The target is the reactive intermediate/imine deaminase of a Marinimicrobia bacterium: MKRPLSNKTNIPLGPYSQYICSDNYVFTSGQIGINPSSGKLINNNFDDQLLQILENISKLLEESGSSFNKIIKITIYLTDLSNFNELNSILSMFYENKDFDNLPARSTVQVSRLPKDALIEIDVVAKL

The starting binder is a nanobody: QVQLVESGGGLVQPGGSLRLSCAASGFTSGIVPMAWFRQAPGKEREGVSWLNPLSGSATYVDSVKDRFTISRHNANNTVYLQMNMLKPEDTAIYYCAAIDLRRRPKGNEDYNYWGQGTQVTVSS

In silico complex, binder last:
Amino acid sequence: MKRPLSNKTNIPLGPYSQYICSDNYVFTSGQIGINPSSGKLINNNFDDQLLQILENISKLLEESGSSFNKIIKITIYLTDLSNFNELNSILSMFYENKDFDNLPARSTVQVSRLPKDALIEIDVVAKL
Amino acid sequence: QVQLVESGGGLVQPGGSLRLSCAASGFTSGIVPMAWFRQAPGKEREGVSWLNPLSGSATYVDSVKDRFTISRHNANNTVYLQMNMLKPEDTAIYYCAAIDLRRRPKGNEDYNYWGQGTQVTVSS
């Protein structure tokens, strides 16, 4: 049975929402480096996947009424912790030296595997 | 090919205002860190303002804080520098700079694209 009158502008690929707003917070689902035009991973390059994730998260937060500078918690899953220094290098361009009031709490962990064999997955919690 | 083209420079009296613009083209990413730099005669190039491409927040060197405002027009990929209450010490060539995050060497945080510059002269 199809769901008649599906009112979702973004049809989920599984049983989850891209984000949920609750109690003045936005909780995003885990984001991997999916090119929104193709629906596939952008490529097999760590930097390109990370940049695509940051762009996708920023757009989700803006859609929800939040913004990137309102992120209070960021959780990062890597398949290879040897990318930890490159992860920090890229993220530093958007935070520490320039945005004193908006440094999120952060966890970074290595996992065995991510969906679609992605190299990195990120979820965030932000204020509305 | 990435190009940065500055405009809006000129001659102005102290206390006056100018608005610089930087038209950016050839980028394949929506995330482009951009900044304004300046170089006064006989001095080293210095950073003036930086715009966070994800949050839209801005950073300024102390000497221009509260007088200069950086902003971005998303539709045209244009970054602006509104310069108010100009002083003779603001006289310099102003450069727009950007990082192409997809072409930078790993770990490198230096700007890798620069415009030709636009002259700002504040004469007493």

The site is mostly helical. Target Leu51, Leu54, Phe68, Ile90, Met93 and Phe94 form a hydrophobic patch, bordered by acidic Asp47, Asp48, Glu55, Glu86 and Glu96. All three binder loops, CDR1, CDR2 and CDR3, reach it.

Nothing here is measured: the structures are predicted, and each outcome comes from comparing computed interfaces. Each design is made from the best so far, the template, and judged against it. Swaps always refer to the binder, which is numbered sequentially rather than by an antibody scheme.

Does Ile31Val/Gly107Asp improve binding, given that Ile31 rests on target Leu51, Leu54, Glu55 and Phe94, and the Gly107 backbone hydrogen-bonds to target Glu86? No, predicted binding is worse, so the template stays. The shorter valine loses target Leu54, and aspartate puts a negative charge beside Glu86. Repulsion is a likely cost, though neither swap is tested alone.

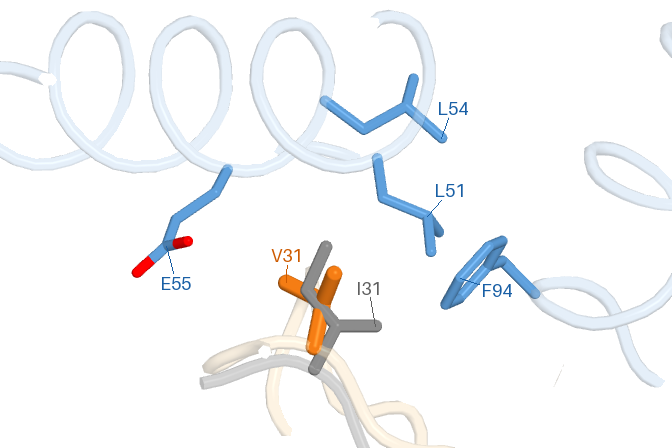
Ile31Val with target Leu51, Leu54, Glu55 and Phe94 (old side chain gray, new orange, target blue). These views use one predicted model apiece and draw its polar contacts as dashes; the text follows the consensus of the predictions, so the two can differ.

Binder Leu101 touches target Leu51 and Met93, and binder Lys106 lies against target Glu86. With Leu101Met/Lys106Arg, does the binder hold on any differently? Yes, it is predicted to hold better, and this becomes the template. Methionine adds target Ile90 and Phe94, while arginine forms salt bridges with target Asp47 and Glu86 and a hydrogen bond to Asn83. Both fuller packing and charge pairing plausibly help.

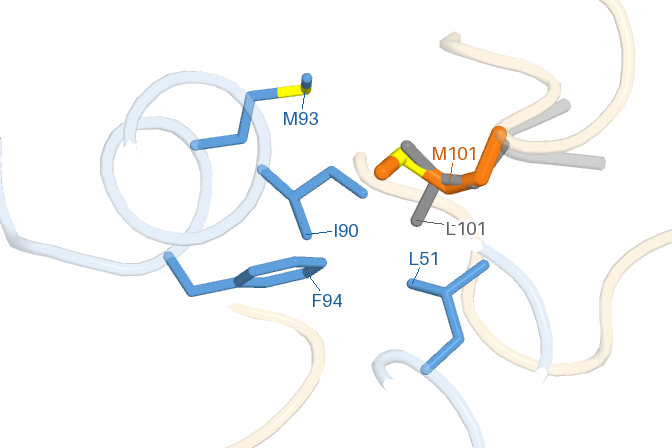
Leu101Met with target Leu51, Ile90, Met93 and Phe94.

Binder Leu54 nestles among target Leu54, Phe68 and Phe94, its backbone bonded to Ser58, while binder Thr59 grazes target Glu96. Does Leu54Ser/Thr59Ser do anything to binding? Yes, it greatly weakens it in the prediction. No reliable pose emerges, but a small, polar serine would probably leave leucine's hydrophobic niche unfilled.

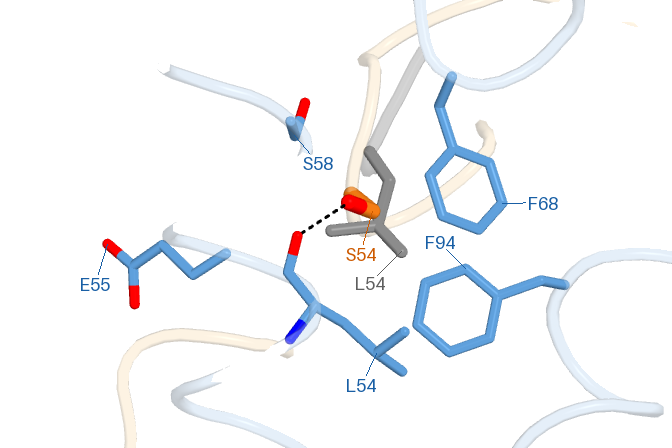
Leu54Ser with target Leu54, Ser58, Phe68 and Phe94.

Would you keep Thr59Ala/Arg102Ser, where Thr59 skims target Glu96 and Arg102 forms a salt bridge with target Asp48? Drop it; modelled binding suffers. Alanine only brushes target Lys98, and serine scarcely reaches Asp48. The lost charge pair is the likelier cause.

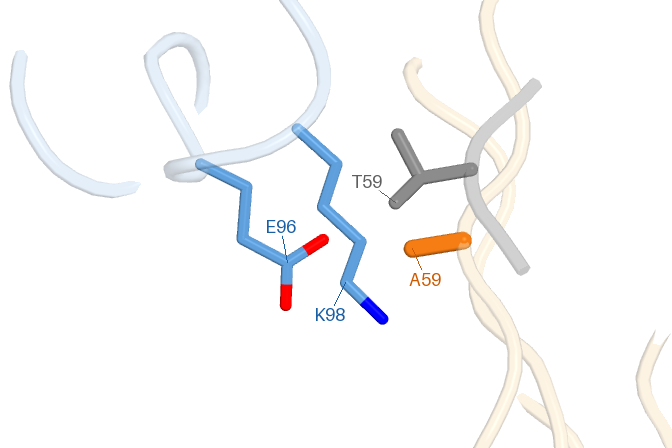
Thr59Ala with target Glu96 and Lys98.

How is binding affected by Leu54Pro/Gly107Asn, which replaces the leucine in the hydrophobic niche and a glycine whose backbone bonds to target Glu86 and Ser89? Very negatively, by prediction, and the binder cannot be placed with confidence. Proline may distort CDR2, and asparagine may fit the CDR3 backbone less readily than glycine.

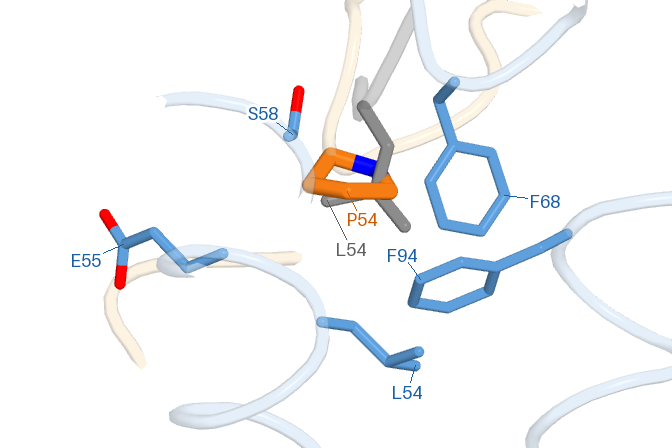
Leu54Pro with target Leu54, Ser58, Phe68 and Phe94.

In CDR1, Ile31 meets target Leu51, Glu55 and Phe94, and binder Pro33 also meets Phe94. Does Ile31Val/Pro33Ile improve binding? Yes, predicted binding improves, and both swaps enter the template. Valine keeps the same partners, and isoleucine adds target Met93. Binder Arg102 gains a hydrogen bond to target Gln52, although some other CDR3 contacts lapse. Wider hydrophobic coverage from position 33 may explain the gain.

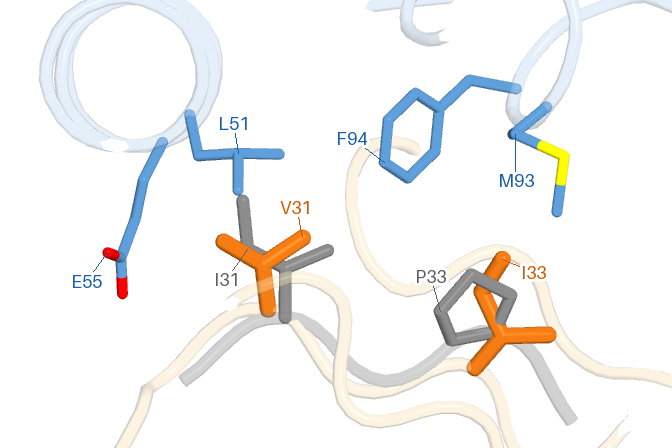
Ile31Val/Pro33Ile with target Leu51, Glu55, Met93 and Phe94.

Binder Glu109 leans on target Met93, while binder Arg103 and Asp110 have no lasting partners. Does Arg103Lys/Glu109Arg/Asp110Gln change the binder's hold? Not really; it is computed to be about the same, and the template stays. Arg109 keeps Met93, hydrogen-bonds to target Ser92 and pairs with Glu96, while the other two remain unengaged. Extra contacts do not guarantee a gain.

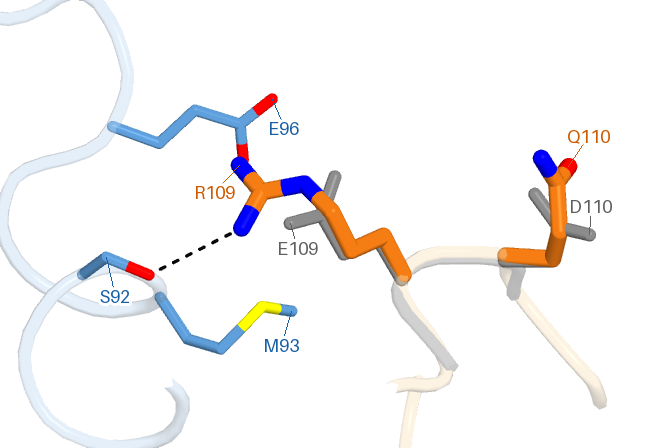
Glu109Arg/Asp110Gln with target Ser92, Met93 and Glu96.

Does Gly30Glu/Pro53Asp do anything to binding, given that Gly30 just reaches target Glu55 and Pro53 sits on target Phe94? Yes, it sharply weakens predicted binding. Glutamate pairs with target Lys59 but also approaches the like-charged Glu55, and aspartate leaves Phe94. Repulsion and lost hydrophobic contact probably outweigh the new salt bridge.

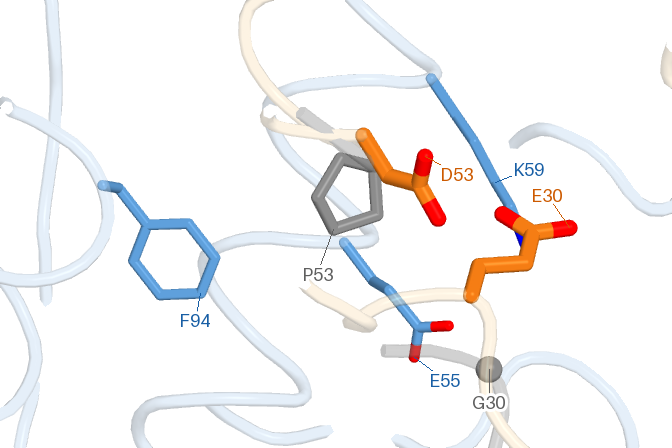
Gly30Glu/Pro53Asp with target Glu55, Lys59 and Phe94.

Binder Arg102 now hydrogen-bonds to target Gln52, and binder Gly107 grazes target Glu86 and Ser89. Would you keep Arg102Ser/Gly107Gln? Drop it; binding is expected to suffer. Glutamine settles against target Asn85, Glu86 and Ser89, but serine makes only faint contact with target Asp48 and Leu51. Both designs carrying Arg102Ser fall behind, suggesting that the long, positive side chain matters.

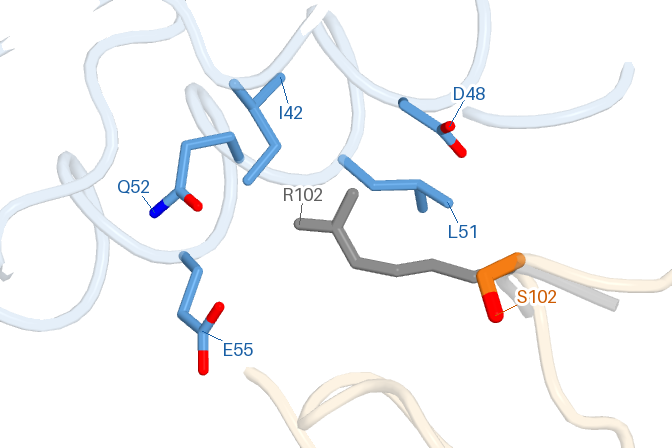
Arg102Ser with target Asp48, Leu51, Gln52 and Glu55.

Binder Ser55 touches target Phe68 and hydrogen-bonds to Asn69. Binder Met101 covers target Leu51, Met93 and Phe94, and binder Glu109 also meets Met93. How is binding affected by Ser55Ile/Met101Leu/Glu109Arg? Very negatively, in the model. Isoleucine loses Asn69, leucine keeps methionine's partners, and arginine pairs with target Glu96. Binder Ile33 loses its packing and Asn52 its bond to target Phe94, so the disturbance seems to spread across the patch.

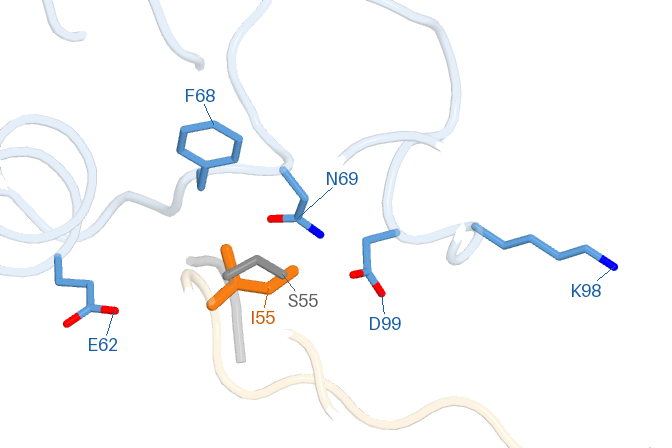
Ser55Ile with target Glu62, Phe68, Asn69 and Lys98.

Does Ser55Arg/Arg106Ile/Glu109Asp improve binding, where Ser55 bonds to target Asn69, Arg106 bridges target Asp47 and Glu86, and Glu109 touches target Met93? No, predicted binding is far worse. Arg55 still bonds to Asn69 and adds target Tyr95, and aspartate keeps Met93, but isoleucine cannot form either salt bridge. That loss probably contributes, as may the hydrogen bonds lost by binder Leu54 and Ser57.

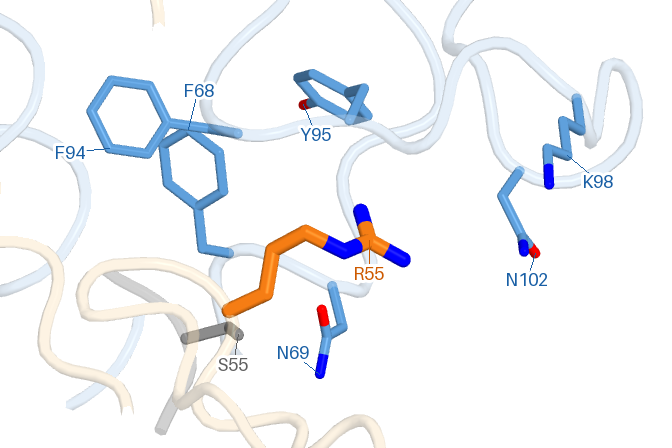
Ser55Arg with target Phe68, Asn69, Phe94 and Tyr95.

Binder Ile33 covers target Met93 and Phe94, and binder Ser55 sits by target Phe68 and Asn69. With Ile33Leu/Ser55Phe, is the hold any different? Yes, it is predicted to loosen. Leucine keeps both partners, and phenylalanine spreads onto target Phe94, Tyr95 and Lys98. However, binder positions 55 and 57 no longer hydrogen-bond to Asn69, and binder Pro53 leaves Phe94. The ring may crowd CDR2 out of place.

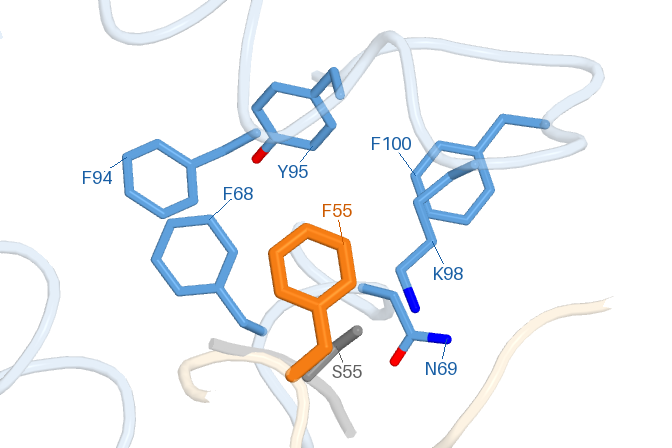
Ser55Phe with target Phe68, Asn69, Phe94, Tyr95 and Lys98.

Does Thr59Ala/Ile99Asp do anything at all, when Thr59 has no stable partner and Ile99 merely brushes target Met93? Yes, it greatly weakens computed binding. Contacts at the swapped positions hardly change, so they do not explain it. Elsewhere, binder Arg104 loses target Glu86 and Ser89, and binder Lys65 nears target Lys98. A charge beside the hydrophobic patch may unsettle CDR3.

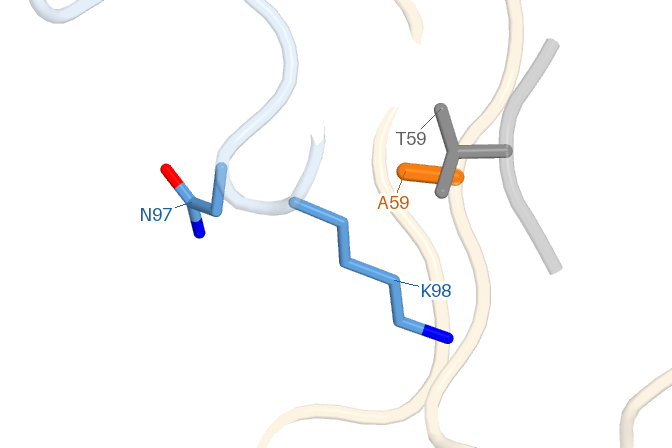
Thr59Ala with target Asn97 and Lys98.

Would you keep Asn52Arg/Met101Tyr, given that Asn52 hydrogen-bonds to the backbone of target Phe94 and Met101 lies across target Leu51, Met93 and Phe94? Drop it; predicted binding suffers badly. There is no trustworthy pose to inspect, but both replacements are larger and may not fit at the center of the interface.

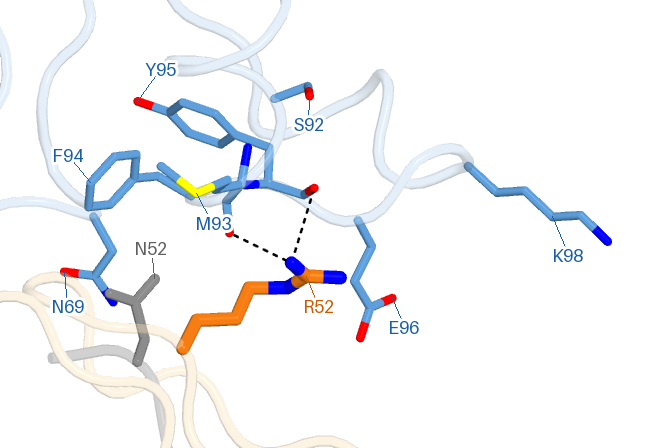
Asn52Arg with target Asn69, Met93, Phe94 and Glu96.

Binder Ile33 contacts target Met93 and Phe94, binder Trp50 skims Met93, and binder Arg106 pairs with target Asp47 and Glu86. How is binding affected by Ile33Tyr/Trp50Tyr/Arg106His? It is predicted to fall steeply. Tyr33 hydrogen-bonds to the Met93 backbone and Tyr50 to target Glu96, but histidine finds no lasting contact. Shorter and mostly neutral, it seems a poor substitute for arginine between two acids.

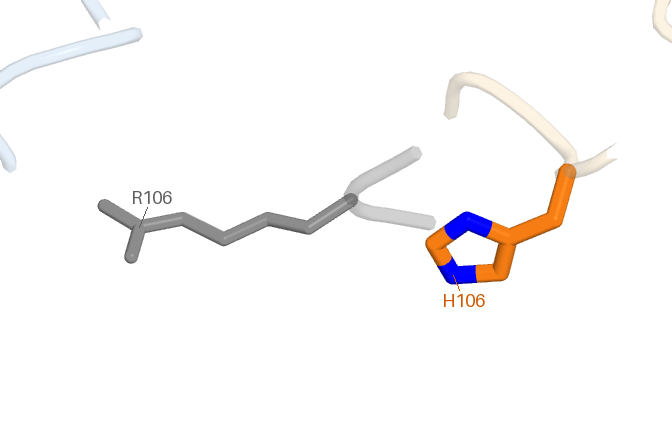
Arg106His, with the old binder laid onto the new pose and no target residue near enough to draw.

Does Val31Leu/Pro53His/Ser55Lys improve binding, where Val31 touches target Leu51, Glu55 and Phe94, Pro53 rests on Phe94, and Ser55 bonds to target Asn69? No, modelled binding is worse. Leucine keeps valine's partners, but histidine loses Phe94 and lysine only grazes target Ser67. Binder Arg102 also loses target Gln52, and Arg106 its salt bridge to target Asp47. CDR2 again appears to prefer compact residues here.

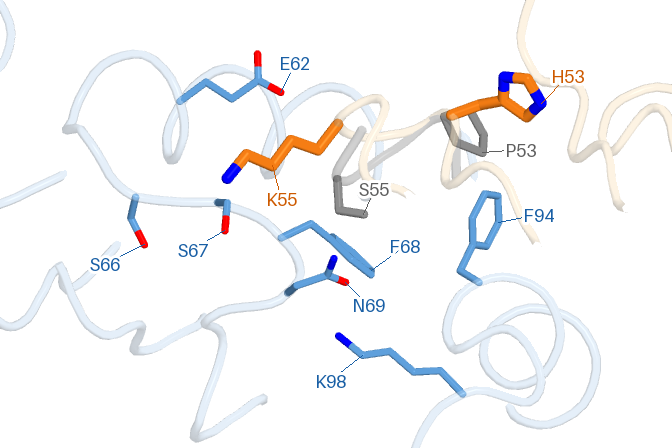
Pro53His/Ser55Lys with target Ser67, Phe68, Asn69 and Phe94.

Binder Gly30 lies at the edge of target Glu55, and binder Asn52 bonds to the backbone of target Phe94. With Gly30Tyr/Asn52Tyr, does the binder hold on differently? Yes, its predicted hold is much weaker. Tyr30 engages target Glu55 and Lys59, while Tyr52 trades the backbone bond for contact with target Met93. Binder Ile33, Leu54 and Ser55 all lose contacts, suggesting that the added bulk displaces the loops.

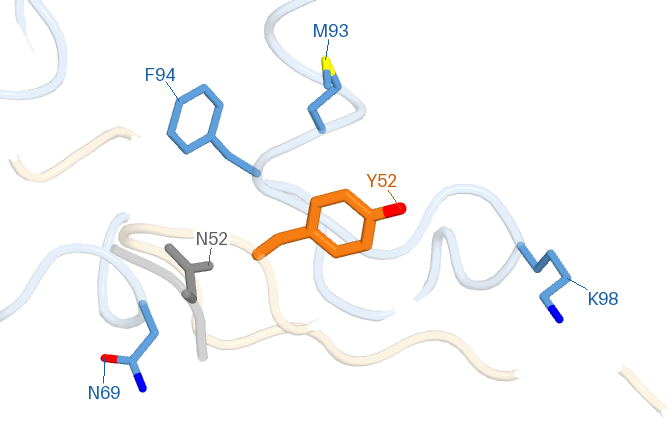
Asn52Tyr with target Asn69, Met93, Phe94 and Lys98.

Does Arg103Lys/Glu109Arg/Tyr111Pro do anything to binding, when only Glu109 has a steady partner, target Met93? Yes, it strengthens predicted binding and becomes the template. Arg109 keeps Met93 and hydrogen-bonds to target Ser92, and binder Ile99 closes onto Met93. Lys103 and Pro111 stay clear of the target. The earlier neutral design has Asp110Gln instead of Tyr111Pro, so proline may shape CDR3 favorably, or keeping Asp110 may matter.

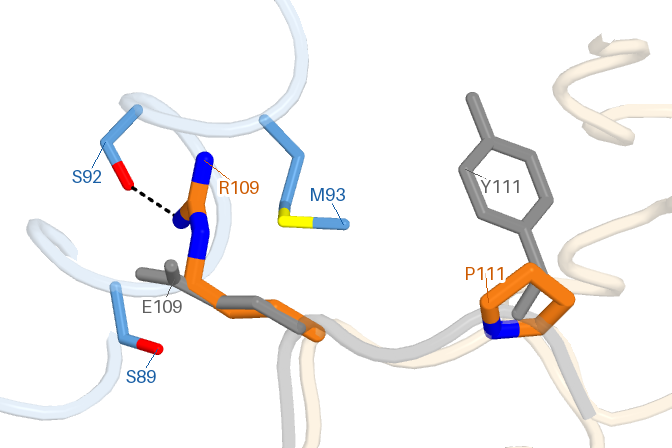
Glu109Arg/Tyr111Pro with target Ser89, Ser92 and Met93.

This template is the best design overall, with a confidently modelled interface and far better predicted binding than the start. It carries Ile31Val/Pro33Ile/Leu101Met/Arg103Lys/Lys106Arg/Glu109Arg/Tyr111Pro: QVQLVESGGGLVQPGGSLRLSCAASGFTSGVVIMAWFRQAPGKEREGVSWLNPLSGSATYVDSVKDRFTISRHNANNTVYLQMNMLKPEDTAIYYCAAIDMRKRPRGNRDPNYWGQGTQVTVSS

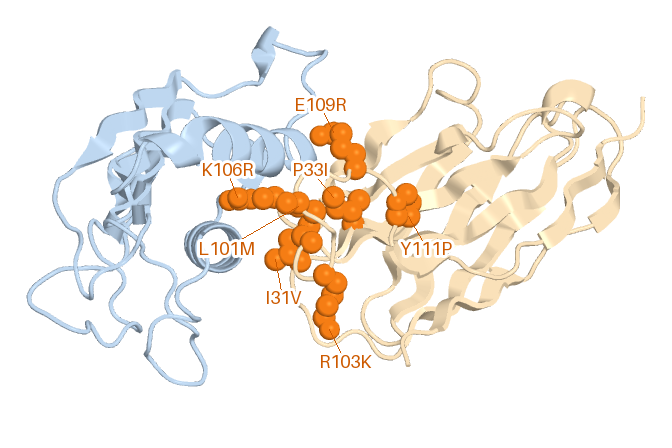
The final complex, with the target pale blue, the binder pale orange and the changed side chains as orange spheres.

Because the swaps come in groups, the preferences of single positions remain inferences. The predictions favor hydrophobic cover over target Met93, Phe94 and their neighbors, supplied by binder Val31, Ile33, Pro53, Leu54, Ile99 and Met101. Beside it they favor small polar residues, with binder Asn52 bonding to the backbone of target Phe94, and binder Ser55 and Ser57 next to target Asn69. Around the rim they favor arginines: binder Arg102 for target Asp48, Gln52 and Glu55, binder Arg104 for target Glu86, and binder Arg106 for target Asp47 and Glu86. Binder Arg109 fits near target Ser92 but is not shown to help alone.

The predictions disfavor bulky residues at binder positions 52, 53 and 55, serine or proline at 54, acids at 30, 53, 99 or 107, and loss of the arginines at 102 and 106. New contacts at the edge do not appear to make up for disturbing the hydrophobic center or its flanking salt bridges.